User: My target is the cell division protein ZapA from Synechococcales: MTDSSSTNPVLTFEGKRYDLNSLPDELKELVRGMQVADAQLRMHEDTLKVLAVGRQSLAMQLNEKIQSVQALPEESQQG
My starting design is an antibody Fv: VH: QVQLVQSGAEVKKPGASVKVSCKAFGYISTYGEIHWVRQAPGQGLEWVGWISPRKGRTNYAQKFQGRVTMTRDTSISTAYMELSRLRSDDTAVYYCARLNMYTNGLDIWGQGTMVTVSS VL: DIQMTQSPSSVSASVGDRVTIACRASESIFNFLNWYQQRPGKAPQLLIYAASNLHSGVPSRFSGSGSGTDFTLTINSLQPEDFATYYCQQYESEPFTFGGGTKLEIK

Predicted complex (target, then binder):
């Protein structure tokens, strides 16, 4: 198994380059798992952005509608 | 989506230093690399170097060795490039870009920072 | 350092044309070559990685080929938005040098 016979995908990790197909099978599985996790992390970040917008919209609605509700005294909330 | 946002344009005199920041928004692995590439007005792309954020490992093109320092602050997801002893031929747009660990393409680029060196 | 030579330096073509841009490395870089597109006033964008793989979202009219020292980028059925400068970049060894660029002008 020589470098000249494996013109293959390269993993860059911690500033080093590895021939992905030459890695032991256990390490290939770790790399595959990392790729899946990276995709999931991006998806969850997008979901968090959508939820943040939704929360802000609900807060704006609450703010508009709560103006007619009497608040507790500001000096003491519990008496 | 993932974005790299760079600090604003700089005007410097010869002999000064400049430090450009590159802040990441969204997920970017600290086991990867941030590359710096510059482009003088009307010219092509020139690779400056990279930094790998987790341990701060760097690699610089030889022509910049001794004048460039790349650093990072992982707590605010920001990489920095400092270029010292500026000359007029350092006038360029400086880009940061994320290297994709699996494809080895620079697949996310900052908007660029214009650095002008003039007397 | 590995020198990357692009040709032509500029090319003028019409919408619908097929355009081929060449990139030559001064020594073997296997397939460790990327292609980038840079529209006027914008940051570069990745088109092709590892010589022949389309980056996500890149139209199928773009294709890359080659290995060793000789590489090509081909645009089939040129579109108005393809007006840009194209750069190759090797990543076989540091410094990760770029080609000089090919400016594509639409007639």
């Amino acid at each position: 198994m020589t470098d000249s016979s494996s013109t293959n995908p390269v993993l860059t990790f911690e500033g080093k380059r590895y021939d992905l197909n030459s890695l032991p099978d256990e390490l290939k599985e770790l790399v595959r798992g990392m790729q899946v996790a990276d995709a999931q992390l991006r998806m969850h970040e997008d979901t968090l952005k959508v939820l943040a917008v939704g929360r802000q919209s609900l807060a704006m609605q609450l703010n508009e509608k709560i103006q007619s509700v009497q608040a507790l005294p500001e000096e003491s909330q519990q008496g | 989506q993932v974005q790299l946002v760079q600090s604003g344009a700089e005007v410097k005199k010869p002999g000064a230093s400049v430090k450009v920041s590159c802040k990441a928004f969204g997920y970017i692995s600290t086991y990867g690399e941030i590359h710096w590439v510059r482009q003088a007005p009307g010219q092509g792309l020139e690779w400056v170097g990279w930094i790998s954020p987790r341990k701060g490992r760097t690699n610089y093109a030889q022509k910049f060795q001794g004048r460039v320092t790349m650093t990072r602050d992982t707590s605010i997801s920001t990489a920095y490039m400092e270029l010292s002893r500026l000359r007029s031929d350092d006038t360029a747009v400086y880009y940061c870009a994320r290297l994709n660990m699996y494809t080895n393409g620079l697949d996310i680029w900052g908007q660029g920072t214009m650095v002008t060196v003039s007397s | 350092d590995i020198q990357m030579t692009q040709s032509p330096s500029s090319v003028s073509a019409s919408v619908g044309d097929r355009v081929t841009i060449a990139c030559r490395a001064s020594e073997s870089i296997f397939n460790f070559l990327n292609w980038y597109q840079q529209r006027p006033g914008k940051a570069p964008q990745l088109l092709i990685y590892a010589a022949s793989n389309l980056h996500s979202g890149v139209p199928s009219r773009f294709s890359g080929s080659g290995s060793g020292t000789d590489f090509t980028l081909t645009i089939n059925s040129l579109q108005p938005e393809d007006f840009a400068t194209y750069y190759c970049q090797q990543y076989e060894s540091e410094p990760f040098t770029f080609g000089g660029g090919t400016k594509l002008e639409i007639k």
How does it sit on ZapA?

Expert: The structures and binding effects here all come from evaluating computer-modelled interfaces, not from measurement. HC and LC mark the binder's heavy and light chains, each numbered sequentially; residues without a chain label are ZapA's.

HC Met101 and HC Tyr31 make backbone hydrogen bonds to Thr12 and Glu14, along a ZapA strand and the loop after it. HC Tyr27 and HC Tyr102 lie against a helix, both hydrogen-bonding to Asp38. Salt bridges join HC Arg54 to Glu14, and HC Glu33 and LC Glu94 to Arg17.

User: How is binding affected by histidine in place of HC Met101?

Expert: Negatively, the prediction says, so the parent, meaning the best design so far, stays. The methionine rests against Thr12 while their backbones pair. The variant has no reliable pose, but a rigid, polar ring may fit beside the strand less easily than a flexible chain.

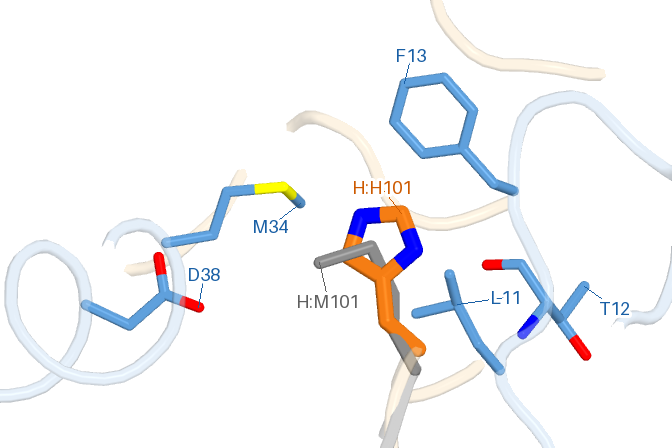
Histidine (orange) in place of HC Met101 (gray), with ZapA's Leu11, Thr12, Phe13, Met34 and Asp38 in blue. Dashes in these pictures mark polar contacts in a single prediction; only those that persist from model to model count as bonds in the text.

User: Is histidine in place of LC Phe32 a gain-of-affinity edit?

Expert: Yes, predicted affinity improves, and this becomes the parent. The phenylalanine only lies against Val10. Histidine keeps that contact and hydrogen-bonds to the Asn8 backbone, so a polar ring probably suits this loop better. Elsewhere, LC Phe30 meets Asn8 and HC Lys55 gains a salt bridge to Glu14.

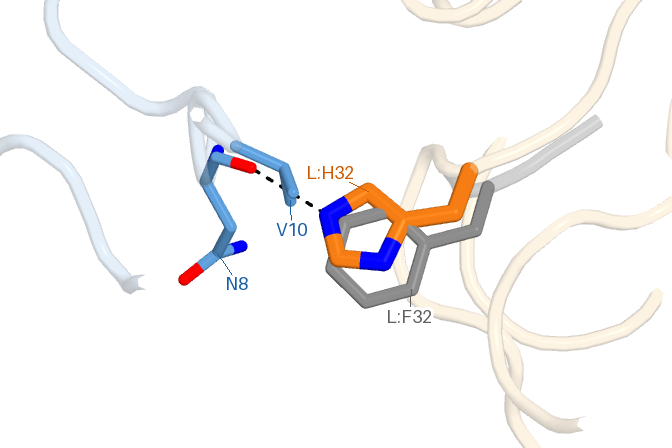
Histidine in place of LC Phe32, with ZapA's Asn8 and Val10.

User: Is it correct that threonine in place of HC Leu99, with tyrosine in place of HC Met101, outperforms the parent?

Expert: No, it is predicted to underperform badly, and both edits are dropped. Both original residues touch Thr12, and the variant cannot be placed with confidence. A ring at HC 101 may again fit poorly, though the threonine could share the blame.

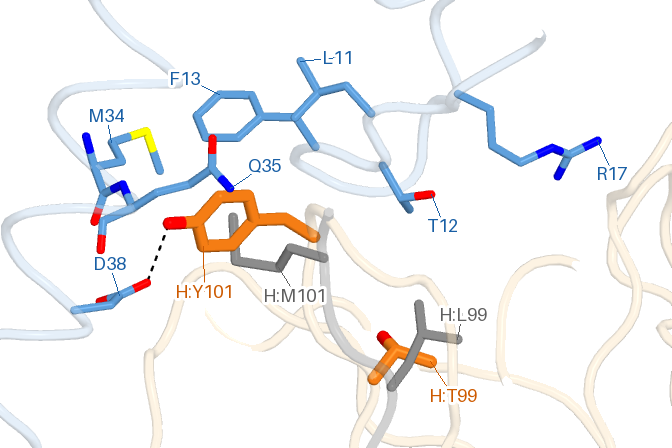
Threonine in place of HC Leu99 and tyrosine in place of HC Met101, with ZapA's Thr12, Phe13 and Met34.

User: With tyrosines in place of HC Arg54 and HC Asn104, would binding suffer?

Expert: Yes, predicted binding suffers greatly, so the parent stays. The arginine pairs with Glu14, while the asparagine hydrogen-bonds to Thr12 and the Val10 backbone. No dependable pose emerges; losing the charge, crowding the strand, or both could be responsible.

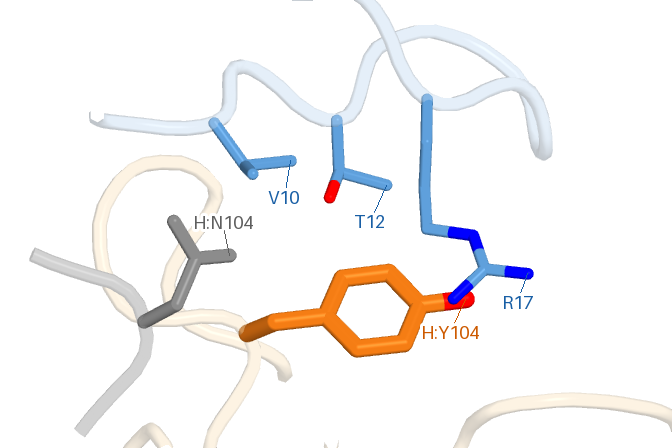
Tyrosine in place of HC Asn104, with ZapA's Val10, Thr12 and Arg17.

User: I need a binder at least as good as the parent. Does threonine in place of HC Ser52, with arginine in place of HC Lys55, clear that bar?

Expert: Yes, it roughly matches the parent in the prediction, without replacing it. Serine only grazes Glu14 and Gly15, whereas threonine settles against Glu14. Arginine still touches Glu14 but lacks the lysine's salt bridge, so a gain and a loss may cancel.

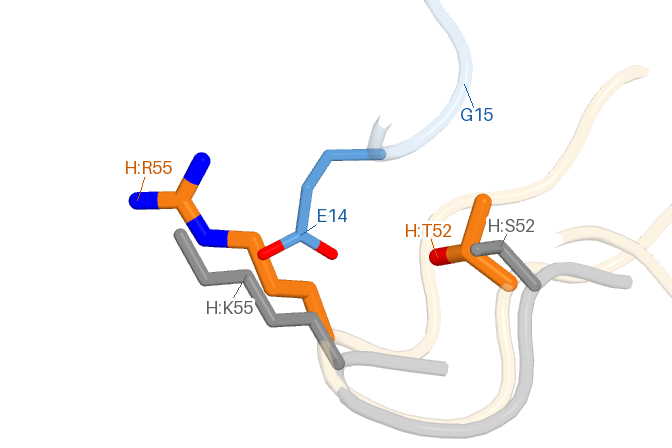
Threonine in place of HC Ser52 and arginine in place of HC Lys55, with ZapA's Glu14 and Gly15.

User: How is binding affected by asparagine in place of HC Leu99 and serine in place of LC Tyr91?

Expert: As modelled, it isn't, really, and neither edit is kept. The leucine's contact with Thr12 fades, and the serine gives up the tyrosine's contact with Val10. HC Asn104 also loses its packing against Val10. These contacts appear to contribute little.

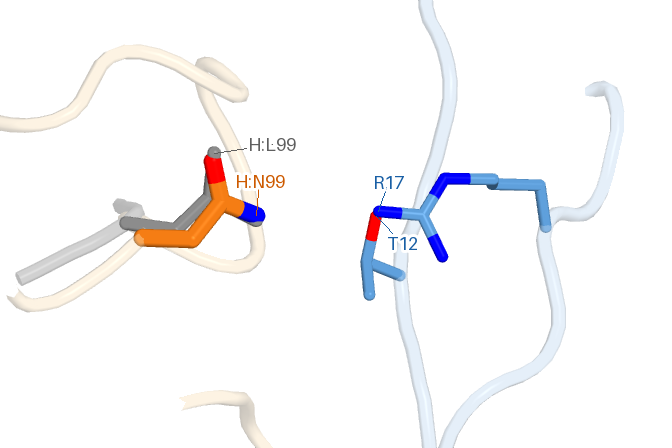
Asparagine in place of HC Leu99, with ZapA's Thr12 and Arg17.

User: Does affinity rise with isoleucine in place of HC Tyr27 and asparagine in place of HC Tyr102?

Expert: No, predicted affinity falls sharply, and the parent stays. HC Tyr27 covers Leu41, HC Tyr102 nestles against Leu11, Val31 and Gln35, and both hydrogen-bond to Asp38. The new contacts are uncertain, but shorter side chains probably cannot combine that broad packing with the reach to Asp38.

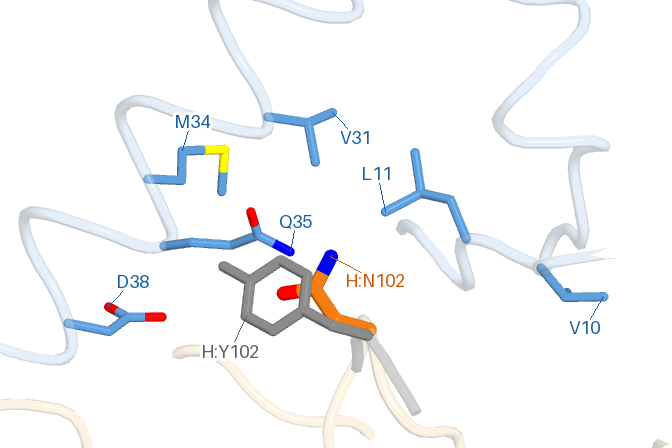
Asparagine in place of HC Tyr102, with ZapA's Leu11, Val31, Gln35 and Asp38.

User: Is it fair to say that aspartate in place of HC Met101, with valine in place of HC Tyr102, beats the parent?

Expert: No, it is computed to do far worse and is set aside. There is no trustworthy pose to inspect. Aspartate puts a charge where methionine lies against Thr12, and valine has neither the ring for the helix nor the hydroxyl for Asp38. Either could be costly.

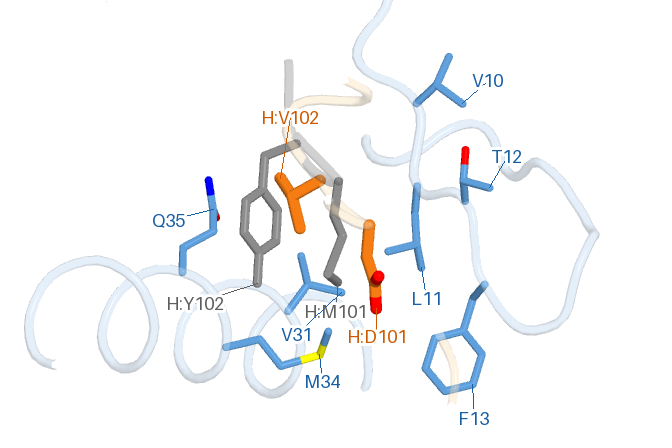
Aspartate in place of HC Met101 and valine in place of HC Tyr102, with ZapA's Leu11, Thr12, Val31 and Gln35.

User: Would binding suffer with threonine in place of HC Ser52 and lysine in place of LC Phe30?

Expert: No, it is expected to improve, and both edits enter the parent. Threonine, with its extra methyl group, again meets Glu14. Lysine keeps the phenylalanine's contact with Asn8, and LC His32 now packs there too, although HC Lys55 loses its salt bridge. A closer fit at both loops may help, but this round isolates neither edit.

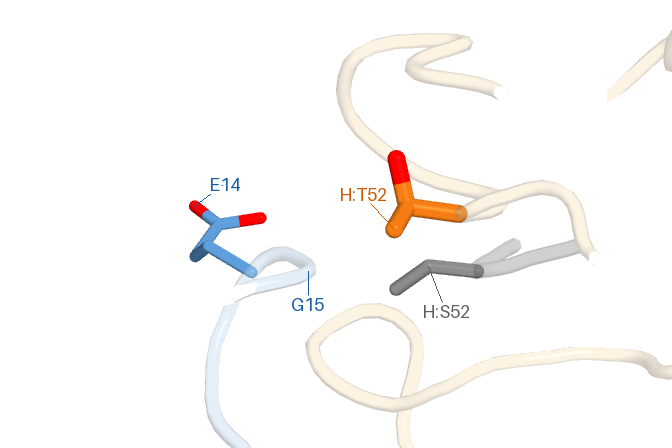
Threonine in place of HC Ser52, with ZapA's Glu14 and Gly15.

User: Is a variant with tryptophan in place of HC Tyr27 and asparagine in place of HC Arg54 at least as good as this parent?

Expert: Yes, predicted binding is about equal, so the parent stays. Tryptophan loses the hydrogen bond to Asp38 but still covers Asp38 and Leu41, suggesting that the ring matters more than the hydroxyl. Asparagine trades the Glu14 salt bridge for a hydrogen bond and packing.

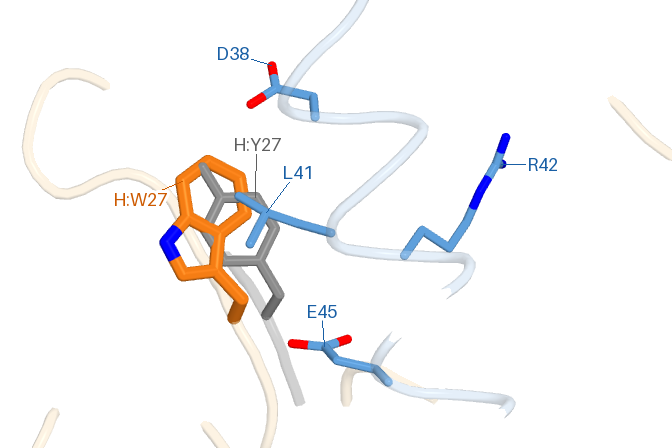
Tryptophan in place of HC Tyr27, with ZapA's Asp38, Leu41, Arg42 and Glu45.

User: How is binding affected by histidine in place of HC Thr52 and glutamate in place of LC Phe96?

Expert: Very negatively in the prediction, and neither is kept. The threonine lies against Glu14 and the phenylalanine against Arg17, but their replacements cannot be located reliably. Histidine may crowd the loop, or another acid may be unwelcome where two binder glutamates already engage Arg17.

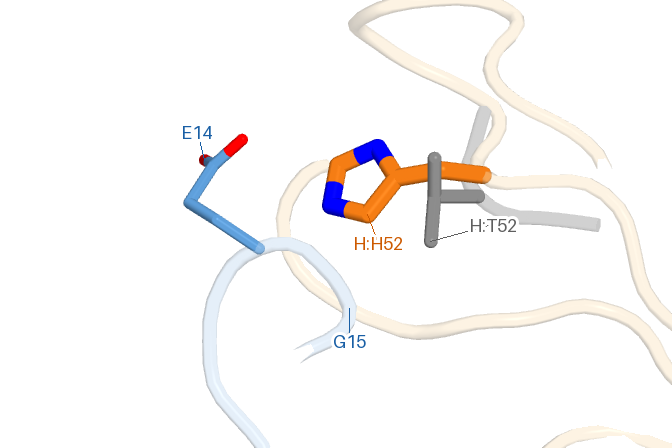
Histidine in place of HC Thr52, with ZapA's Glu14 and Gly15.

User: Do glutamine in place of HC Glu33 and glutamate in place of HC Arg98 bring a gain in affinity?

Expert: No, computed affinity is essentially unchanged, and the parent stays. At HC 98, a positive charge near Arg42 gives way to a salt bridge with it. The glutamine still touches Thr12 but cannot form the salt bridge to Arg17, and LC Glu94 loses its own as well. The effects may offset each other.

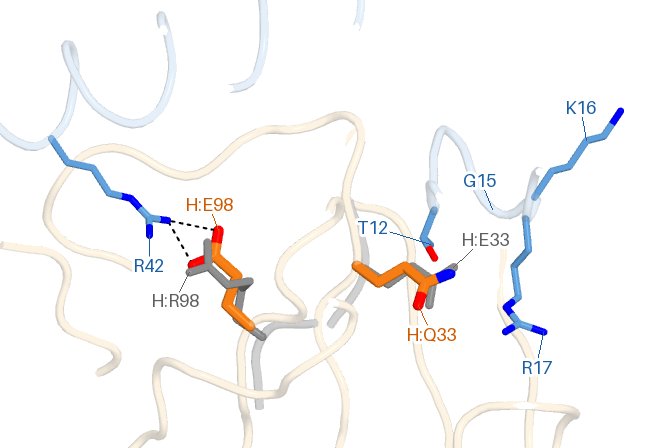
Glutamine in place of HC Glu33 and glutamate in place of HC Arg98, with ZapA's Thr12, Arg17 and Arg42.

User: Is it correct that glutamine in place of HC Glu33, with tyrosine in place of HC Trp50, outperforms the parent?

Expert: No, it is predicted to underperform and is dropped. Glutamine exchanges its Thr12 contact and Arg17 salt bridge for a hydrogen bond to the Gly15 backbone, while tyrosine stays against Gly15. New hydrogen bonds form to Glu14, but HC Tyr31 loses its backbone pairing there and HC Tyr27 leaves Asp38. That wider shift may explain the loss.

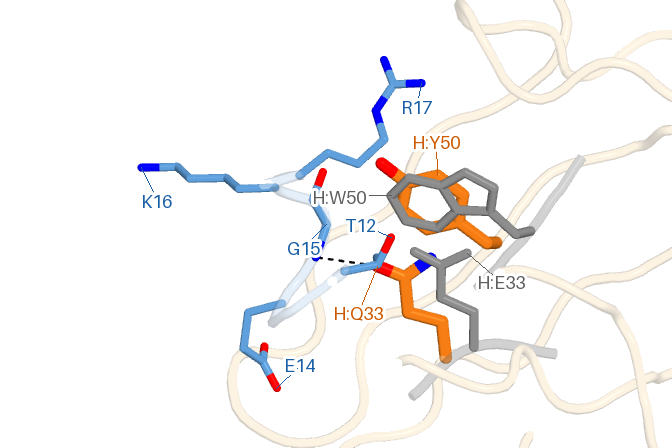
Glutamine in place of HC Glu33 and tyrosine in place of HC Trp50, with ZapA's Thr12, Gly15 and Arg17.

User: With tyrosines in place of HC Arg57 and HC Arg98, would binding suffer?

Expert: No, modelled binding improves, making this the parent. HC Arg57 hydrogen-bonds to the Glu14 backbone but sits near Lys16, and HC Arg98 sits near Arg42. The tyrosines hardly engage ZapA, so the benefit plausibly comes from removing repulsion between positive charges. HC Gln1 and HC Val2 also gain contacts with Asp46 and Arg42, respectively.

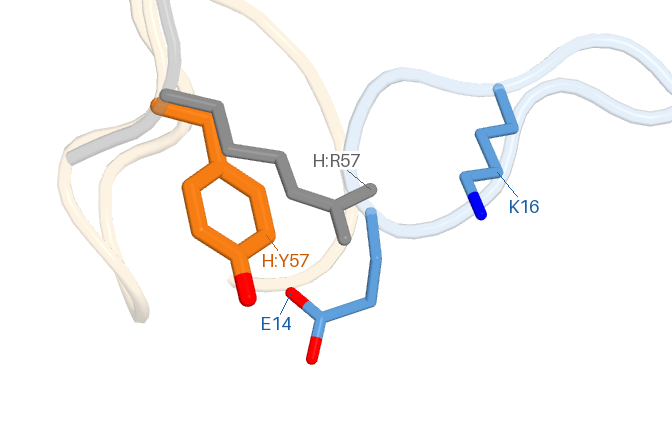
Tyrosine in place of HC Arg57, with ZapA's Glu14 and Lys16.

User: I need to at least match that parent. Does asparagine in place of HC Trp50 clear the bar?

Expert: No, its predicted binding falls short, so tryptophan stays. The broad ring lies against Gly15, whose lack of a side chain probably lets it approach closely. Asparagine leaves Gly15 and merely brushes Arg17, and HC Thr52 loses its contact with Glu14.

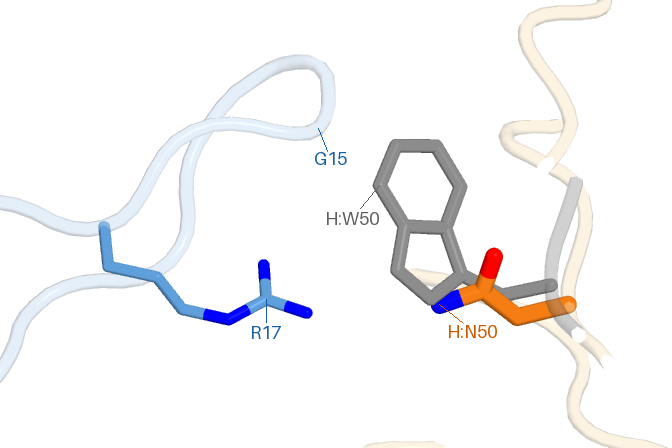
Asparagine in place of HC Trp50, with ZapA's Gly15 and Arg17.

User: How is binding affected by lysine in place of LC Ser52?

Expert: Hardly at all, by the prediction, and the parent stays. Neither side chain makes a lasting contact with ZapA, which probably explains the indifference.

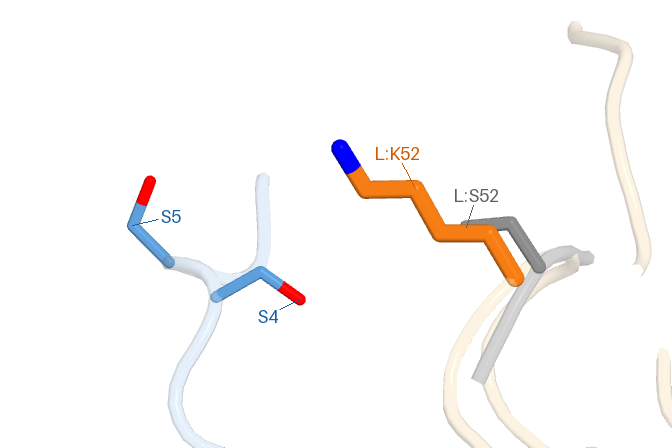
Lysine in place of LC Ser52, with ZapA's Ser4 and Ser5.

User: Which design is best overall?

Expert: The current parent, which is predicted to bind far better than the start: VH: QVQLVQSGAEVKKPGASVKVSCKAFGYISTYGEIHWVRQAPGQGLEWVGWITPRKGYTNYAQKFQGRVTMTRDTSISTAYMELSRLRSDDTAVYYCAYLNMYTNGLDIWGQGTMVTVSS VL: DIQMTQSPSSVSASVGDRVTIACRASESIKNHLNWYQQRPGKAPQLLIYAASNLHSGVPSRFSGSGSGTDFTLTINSLQPEDFATYYCQQYESEPFTFGGGTKLEIK

It carries LC Lys30, LC His32, HC Thr52, HC Tyr57 and HC Tyr98. Confidence in its modelled interface is moderate.

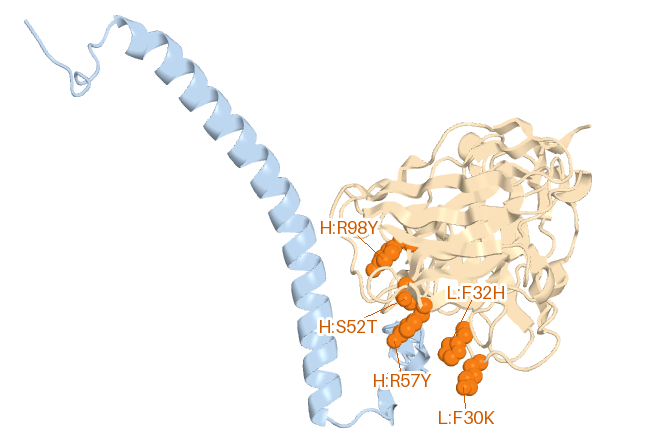
The whole complex, with ZapA pale blue, the binder pale orange and the side chains that differ from the start as orange spheres.

User: What does this target want from a binder?

Expert: Against the helix around Asp38, the predictions favor aromatic rings: tyrosine at HC 102, and tyrosine or tryptophan at HC 27. Along the strand and its loops, they favor flexible methionine at HC 101, broad tryptophan at HC 50 and hydrogen-bonding histidine at LC 32, each supported by a single edit. Paired edits, which are less decisive, suggest keeping compact polar side chains at HC 52 and HC 104, a polar partner for Glu14 at HC 54, and HC Glu33 and LC Phe96 around Arg17.

They disfavor rings at HC 101, shrinking HC Trp50, and replacing both helix-facing tyrosines with shorter side chains. They also lean against positive charges facing Lys16 and Arg42, where neutral residues at HC 57 and HC 98 together fare better.